# Variants of a minibinder against an AMIN-like domain-containing protein

The target was an AMIN-like domain-containing protein, possibly a single domain of it. Its site consisted of a short stretch of strand and several surrounding loops.

Target sequence: MGDSIDPSPKNRGAVMKHSRSPLHRRRIVALATGALLTAGLAFSASPASAATTTTRTQTPLVVNARWGGHCTYDRLVIDVQGYVPPVTVTPVSELVYDGSGRPVPLAGKYFLEIRLHPAAGHDDAGQNVYQGPRLQKIYLSKLKGIAMTGDYEGYVTFGAAFDTQPTWKTSVLHSPERLVLDFPHPNTC

Starting binder, 66 residues: QPPLTPAQRRGHRMFARMLDRLEETLRQPQPDAAVVRHLLDDLDYYEGPEPRFARRLERLHAMAAQ

The predicted pose of the binder on its target:
Amino acid sequence: MGDSIDPSPKNRGAVMKHSRSPLHRRRIVALATGALLTAGLAFSASPASAATTTTRTQTPLVVNARWGGHCTYDRLVIDVQGYVPPVTVTPVSELVYDGSGRPVPLAGKYFLEIRLHPAAGHDDAGQNVYQGPRLQKIYLSKLKGIAMTGDYEGYVTFGAAFDTQPTWKTSVLHSPERLVLDFPHPNTC
Amino acid sequence: QPPLTPAQRRGHRMFARMLDRLEETLRQPQPDAAVVRHLLDDLDYYEGPEPRFARRLERLHAMAAQ
Repeated sequence: MGDSIDPSPKNRGAVMKHSRSPLHRRRIVALATGALLTAGLAFSASPASAATTTTRTQTPLVVNARWGGHCTYDRLVIDVQGYVPPVTVTPVSELVYDGSGRPVPLAGKYFLEIRLHPAAGHDDAGQNVYQGPRLQKIYLSKLKGIAMTGDYEGYVTFGAAFDTQPTWKTSVLHSPERLVLDFPHPNTC
Repeated sequence: QPPLTPAQRRGHRMFARMLDRLEETLRQPQPDAAVVRHLLDDLDYYEGPEPRFARRLERLHAMAAQ
């Protein structure tokens, strides 16, 4: 039950208010000199107080993906260095790689596209930092496979495959930063 | 051969854009090594949708090696 767990696309759970991807253009970062202003809160560095602009000015890095089965849901965890950016989860009729359009070879009847932005799976030197599987068949009750389907222009995308129509709940955990998607299923215990 | 879906067409266009950007970067007097490395890794990973993309990518690899 829980509610914010409703698989509503509108509330990607622990949404992160982030909506820019100015990173590469300058590489040098520091949004708008973010010095900024005082959003009033200590860590509300604002565009506000640039002095305390912690990791918000750097593109978050997607560094891993993990999963596990539980009695009433399967959990997918995407590990992030920096902060968890906004995520969009969208049912799609097929999974394709964003960078080519080739079909992703995961079996299933239902698919979700999970898109993080701004994000990258590579660092500022262009080296891959994503240490998770790029394509993995999974044998959990609900989740049957995942793939990283794109990492370009500030978007990192994953595909997830299912044999039965999924619902999902998103949340963000901290220390360390993690995007969590839970896919409910009937009790298996 | 069946028509491409919208998602497949977007992916074809994205691959072509990555090739164009790689080529543009390589033509600069001092190419940005991070951009070149990332684009080559992604282009290699996703594999082009048609043979002509593979030949173009092969030429761009050769250009990057010079």

The target's strand ran from M148 to Y152, and its loops supplied residues including Y97 to R102, H122, R134 and E153. The binder faced them with its first two helices. Each variant was made from the best design so far, the incumbent, and compared with it. Nothing was measured: all structures and outcomes were computed predictions.

1. T5Y/M18I/P49E changed the binder's loop residue T5, which hydrogen-bonded to target E94; M18 in helix 1, which lay against target G99 and Y152; and loop residue P49, which grazed target S100 and R102. The variant was far inferior by the score. It had no reliable placement on the target, and no single change could be blamed.

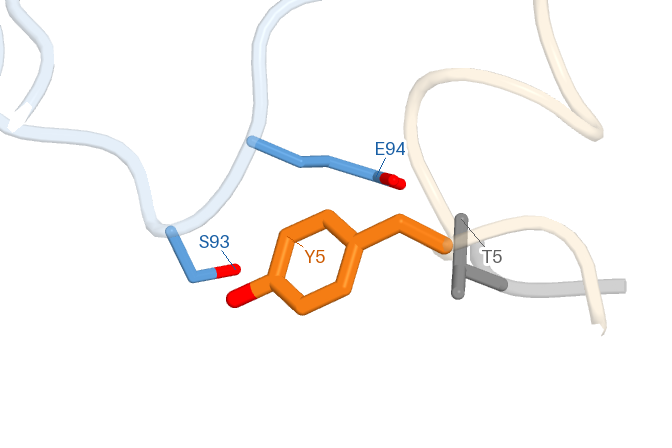
T5Y overlaid on the earlier pose, with the old side chain gray, the new one orange, and target S93 and E94 blue. These views use one predicted model apiece and draw its polar contacts as dashes; the text follows the consensus of the predictions, so the two can differ.

2. F15W enlarged a helix 1 ring that rested on target G99 and S100. It was predicted to diminish binding greatly. No dependable binding arrangement emerged, perhaps because the indole was too bulky to sit so near the target's backbone.

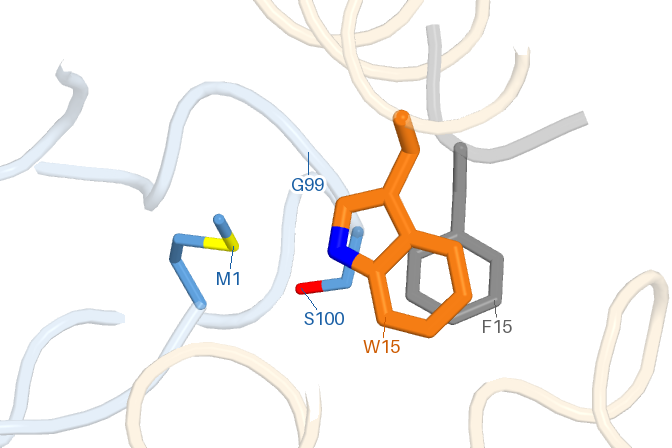
F15W with target G99 and S100.

3. R21E reversed the charge of a helix 1 residue that only brushed target Y152. This variant came out far ahead in the prediction and became the incumbent. E21 hydrogen-bonded to that tyrosine, probably because a carboxylate is a good acceptor for a phenolic hydroxyl.

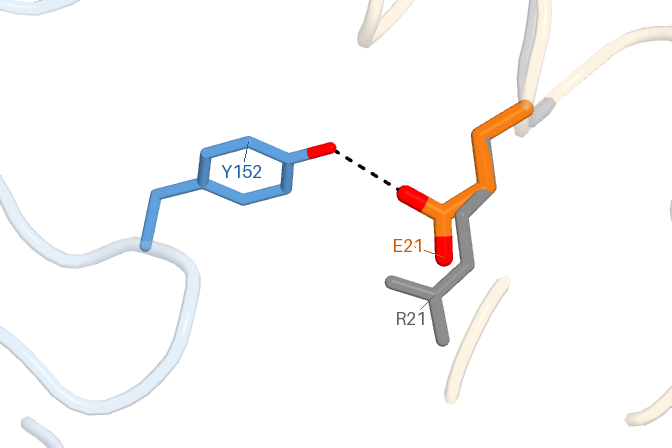
R21E beside target Y152, with the old binder overlaid on the new pose.

4. Y46V replaced a helix 2 tyrosine that lay against target Y97 and G99 and hydrogen-bonded to the backbone of target D151. The change was predicted to destabilize the complex severely. V46 touched target Y97, G99 and S100 and made a backbone hydrogen bond to S100, but the binder moved and its E47 lost a bond to target R102. Valine presumably could not replace the tyrosine's reach to the strand.

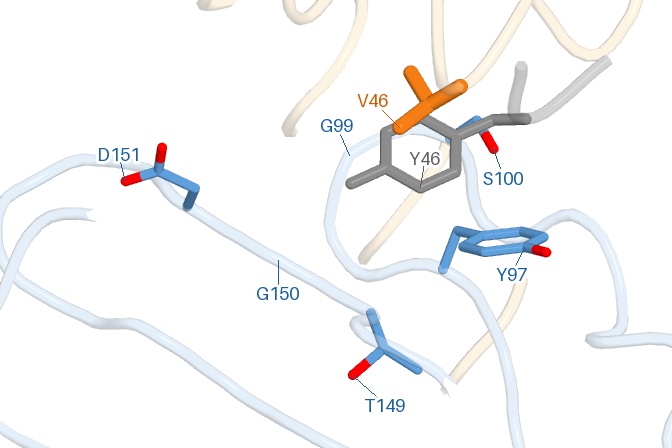
Y46V with target Y97, G99, S100 and D151.

5. M14K put a positive charge in helix 1, where methionine had contacted target G99 and Y152. The variant was expected to be a stronger binder and was carried forward. K14 formed a salt bridge with target D98, and binder Y46 gained contact with target G150. The charge pairing apparently outweighed contacts lost by binder F15, Y46 and E47.

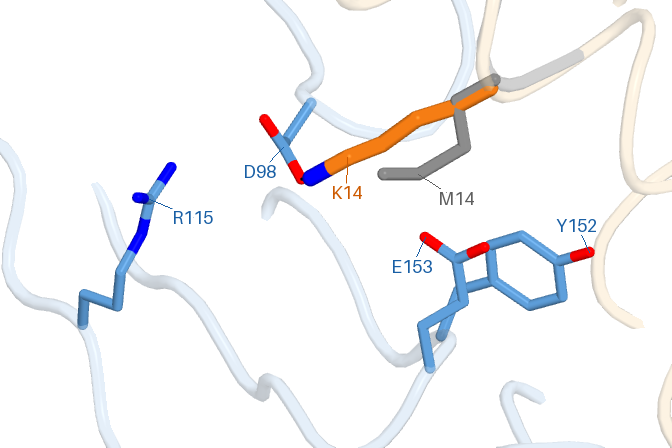
M14K near target D98 and Y152, with the old binder overlaid on the new pose.

6. L57E altered a helix 3 leucine that had no lasting contact with the target. It fell far behind in the prediction, and the binder could not be placed reliably. Interface contacts did not explain this; the charge may have disturbed the binder's own hydrophobic packing.

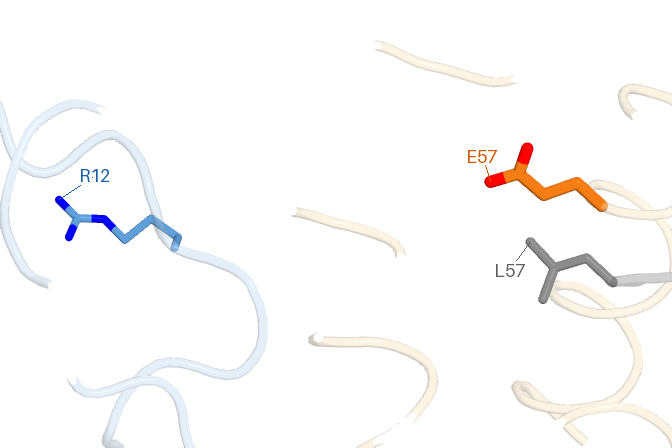
L57E with target R12.

7. D42E lengthened a helix 2 acid lying near the similarly charged target D151. The variant was about level by the score, so the incumbent stayed. E42 reached target R134 for a salt bridge but remained near D151, while binder Y46 exchanged some contacts for others. Gains and losses may have cancelled.

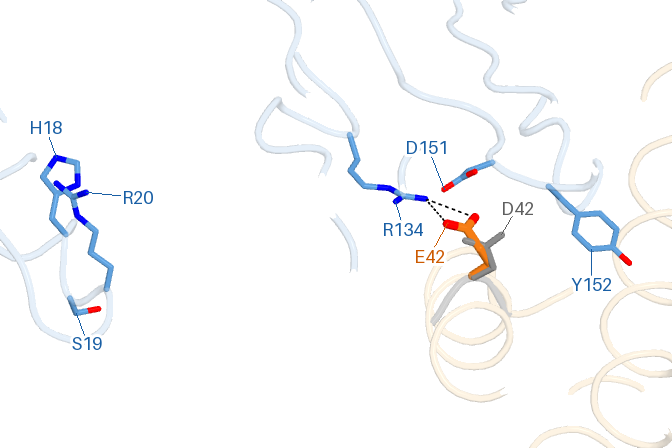
D42E with target R134 and D151.

8. Y46V was applied to the R21E/M14K incumbent, whose tyrosine touched target Y97, G99, T149 and G150 and hydrogen-bonded to S100 and G150. A much weaker binder was expected. V46 held the target's Y97 to S100 loop but lost the strand, and the binder shifted. New contacts from binder K14, F15 and Y45 seemingly did not compensate.

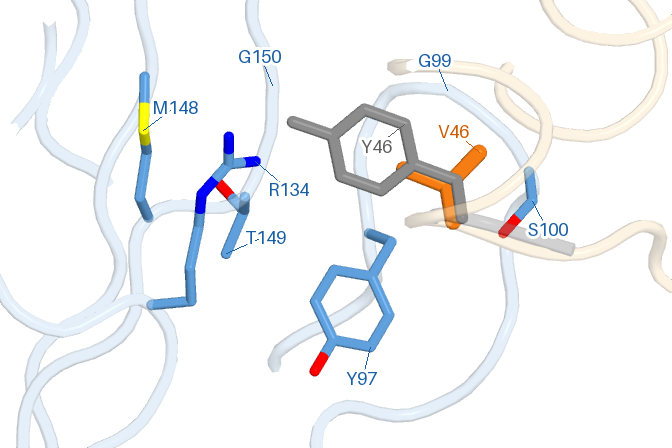
Y46V with target Y97, G99, S100, T149 and G150.

9. D42G/D44R/Y45F changed helix 2, where D42 lay near target D151, D44 had no consistent partner, and Y45 leaned on target Y97 and R134. By the score, this variant was greatly inferior. Neither G42 nor R44 engaged the target steadily, F45 kept only R134, and contacts along helix 1 rearranged. Glycine may have loosened the helix, though its effect was not isolated.

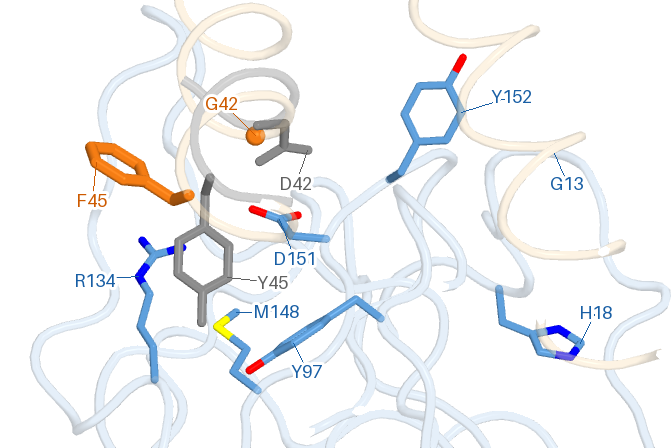
Y45F and D42G with target Y97, R134 and D151.

10. L39M exchanged a helix 2 leucine that sat against target Y152. It was predicted to destabilize the complex greatly, and no trustworthy docking resulted. Branched leucine may have supported that contact better than flexible methionine could.

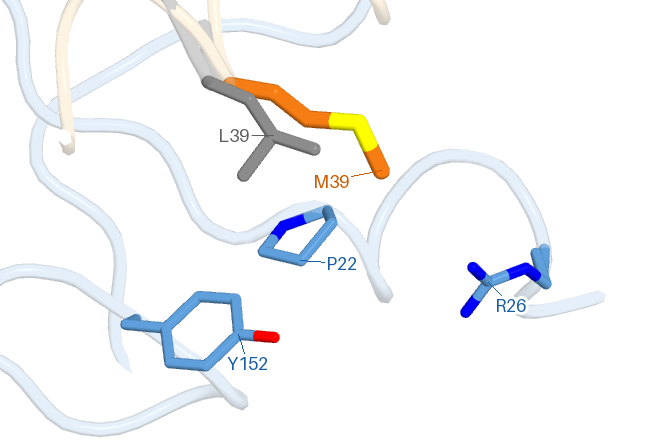
L39M near target Y152, overlaid on the earlier pose.

11. F15Y/H38Y/H61L changed one residue in each helix. F15 had touched target S100; H38 had rested on target H122 and G126 and hydrogen-bonded to H122 and the D151 backbone; H61 had no regular target contact. The variant came out far behind in the prediction. Its placement was uncertain, so contacts could not show which change was responsible.

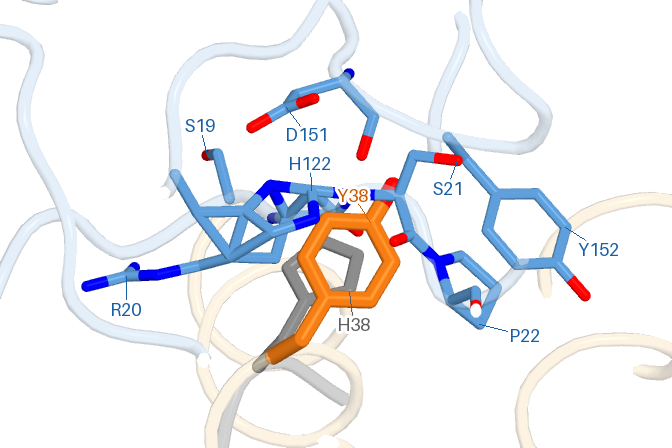
H38Y near target H122, D151 and Y152, overlaid on the earlier pose.

12. H38E put an acid in place of the histidine linking target H122 to the D151 backbone. Binding was predicted to diminish sharply, with no well-defined complex. A carboxylate would probably be repelled by target D151, and it offered neither a ring for packing nor a hydrogen-bond donor.

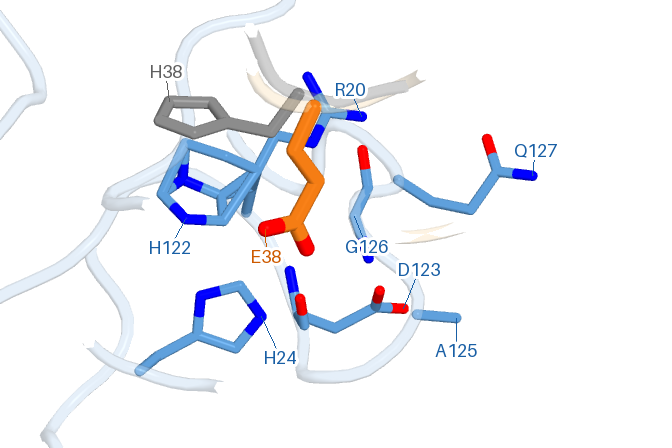
H38E near target H122 and G126, overlaid on the earlier pose.

13. R17T shortened the helix 1 residue that formed a salt bridge with target E153. The result was expected to be a far weaker binder. T17 found no steady partner and the binder moved, suggesting that the long, charged arginine had helped position the helix.

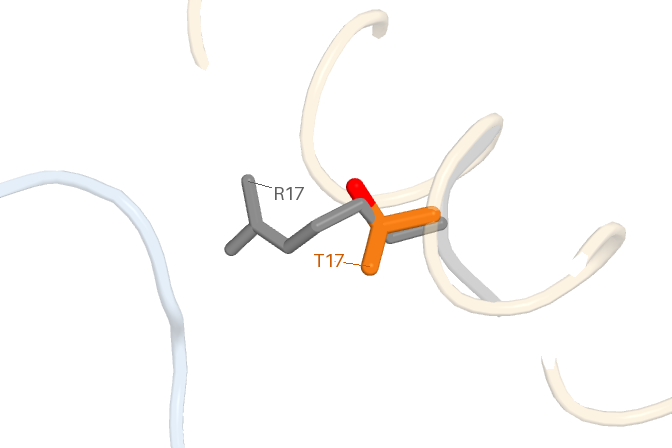
R17T, with the old binder overlaid on the new pose.

14. D32E extended a binder loop aspartate that was salt-bridged to target R25. The variant was far inferior by the score and could not be positioned with confidence. Since the charge was unchanged, side-chain length or loop geometry may have mattered.

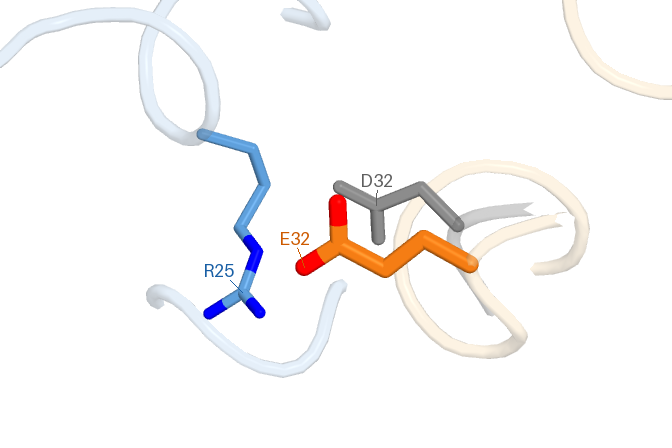
D32E near target R25, overlaid on the earlier pose.

15. D42E/Y46V/E47G changed the acid near target D151, the tyrosine spanning the target's loop and strand, and a loop glutamate whose backbone bonded to target S100. Together they were predicted to boost binding, and the variant became the incumbent. The binder shifted, and E42 now lay against target D151 and hydrogen-bonded to its backbone despite their shared charge. V46 touched target Y97, G99 and S100, with backbone bonds to S100 and R102, while G47 kept its predecessor's bond. Binder K14 and F15 gained contacts with target G99. Perhaps E42 replaced the tyrosine's hold on the strand while glycine let the backbone adjust, but E47G was never tested alone.

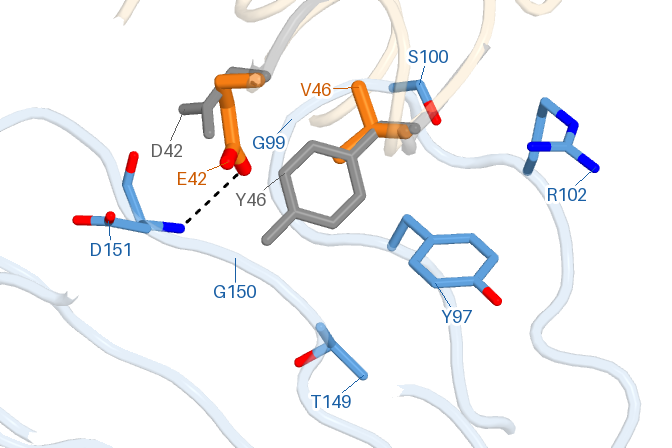
Y46V and D42E with target Y97, S100, R102 and D151, with the old binder overlaid on the new pose.

16. M18F introduced a ring where the helix 1 methionine met target G99 and Y152. The complex was predicted to be strongly destabilized. F18 made no lasting contact, the binder moved, and its K14 and E21 lost target Y152, although E42 gained a salt bridge to target R134. The rigid ring probably did not fit the space methionine had occupied.

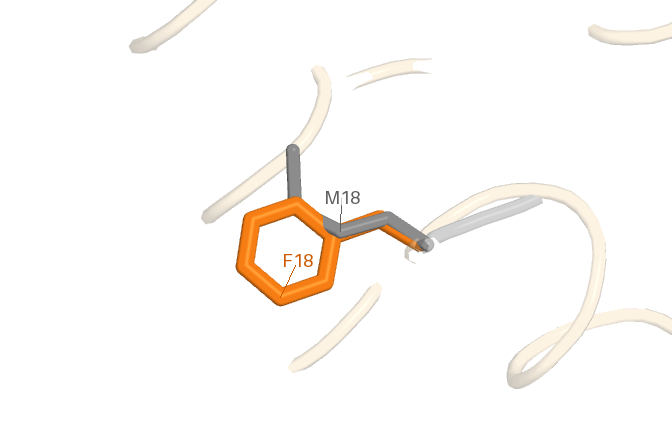
M18F, with the old binder overlaid on the new pose.

17. H38Y replaced the helix 2 histidine that contacted target H122, G126 and D151. It came out roughly even in the prediction and was not kept. Y38 still rested on target H122 and G126 and bonded to the D151 backbone, but the hydrogen bond to H122 disappeared, as did binder L39's contact with target Y152. Another ring with a hydrogen-bond donor seemed sufficient here.

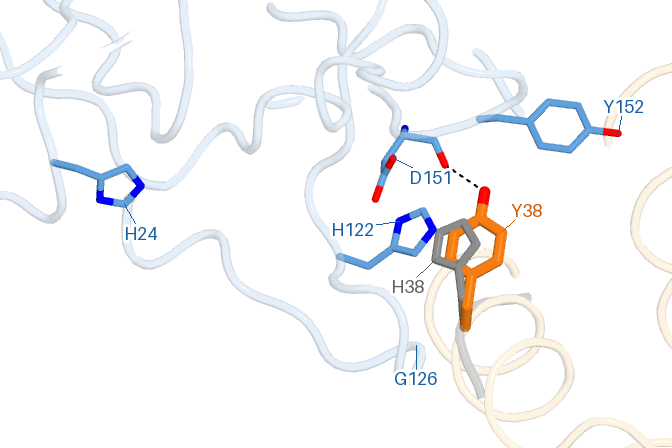
H38Y with target H122, G126 and D151.

The best design overall carried M14K/R21E/D42E/Y46V/E47G. It was far superior to the start by the score, and its interface was predicted with confidence.

Final sequence: QPPLTPAQRRGHRKFARMLDELEETLRQPQPDAAVVRHLLDELDYVGGPEPRFARRLERLHAMAAQ

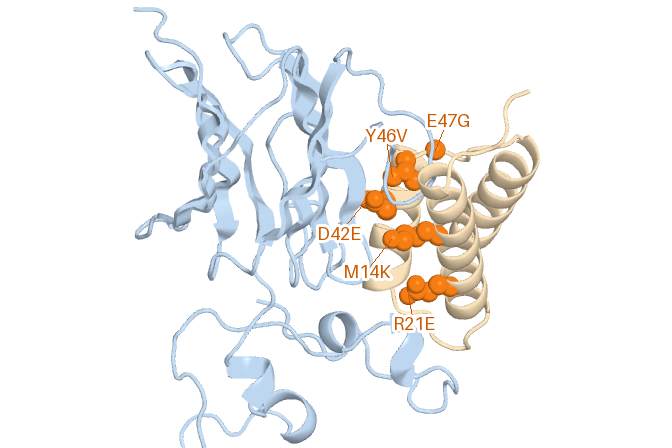
The final complex, with the target pale blue, the binder pale orange, and side chains that differ from the start as orange spheres.

Along the binder's helix 1, the predictions favored complementary polar side chains: K14 and R17 opposite target D98 and E153, and an acceptor, E21, for target Y152. They also favored closely fitted hydrophobic residues, with binder F15, M18 and L39 covering target G99, S100 and Y152. On helix 2, position 38 suited a ring able to donate a hydrogen bond, and Y45 lay against target Y97 and R134. A hold on the target's strand appeared important, whether from Y46 or from E42 in the preferred combination with V46 and G47.

The predictions argued against bulkier side chains at binder positions 15 and 18, methionine at 39, threonine at 17, glutamate at 32, 38 or 57, and valine at 46 without its accompanying changes.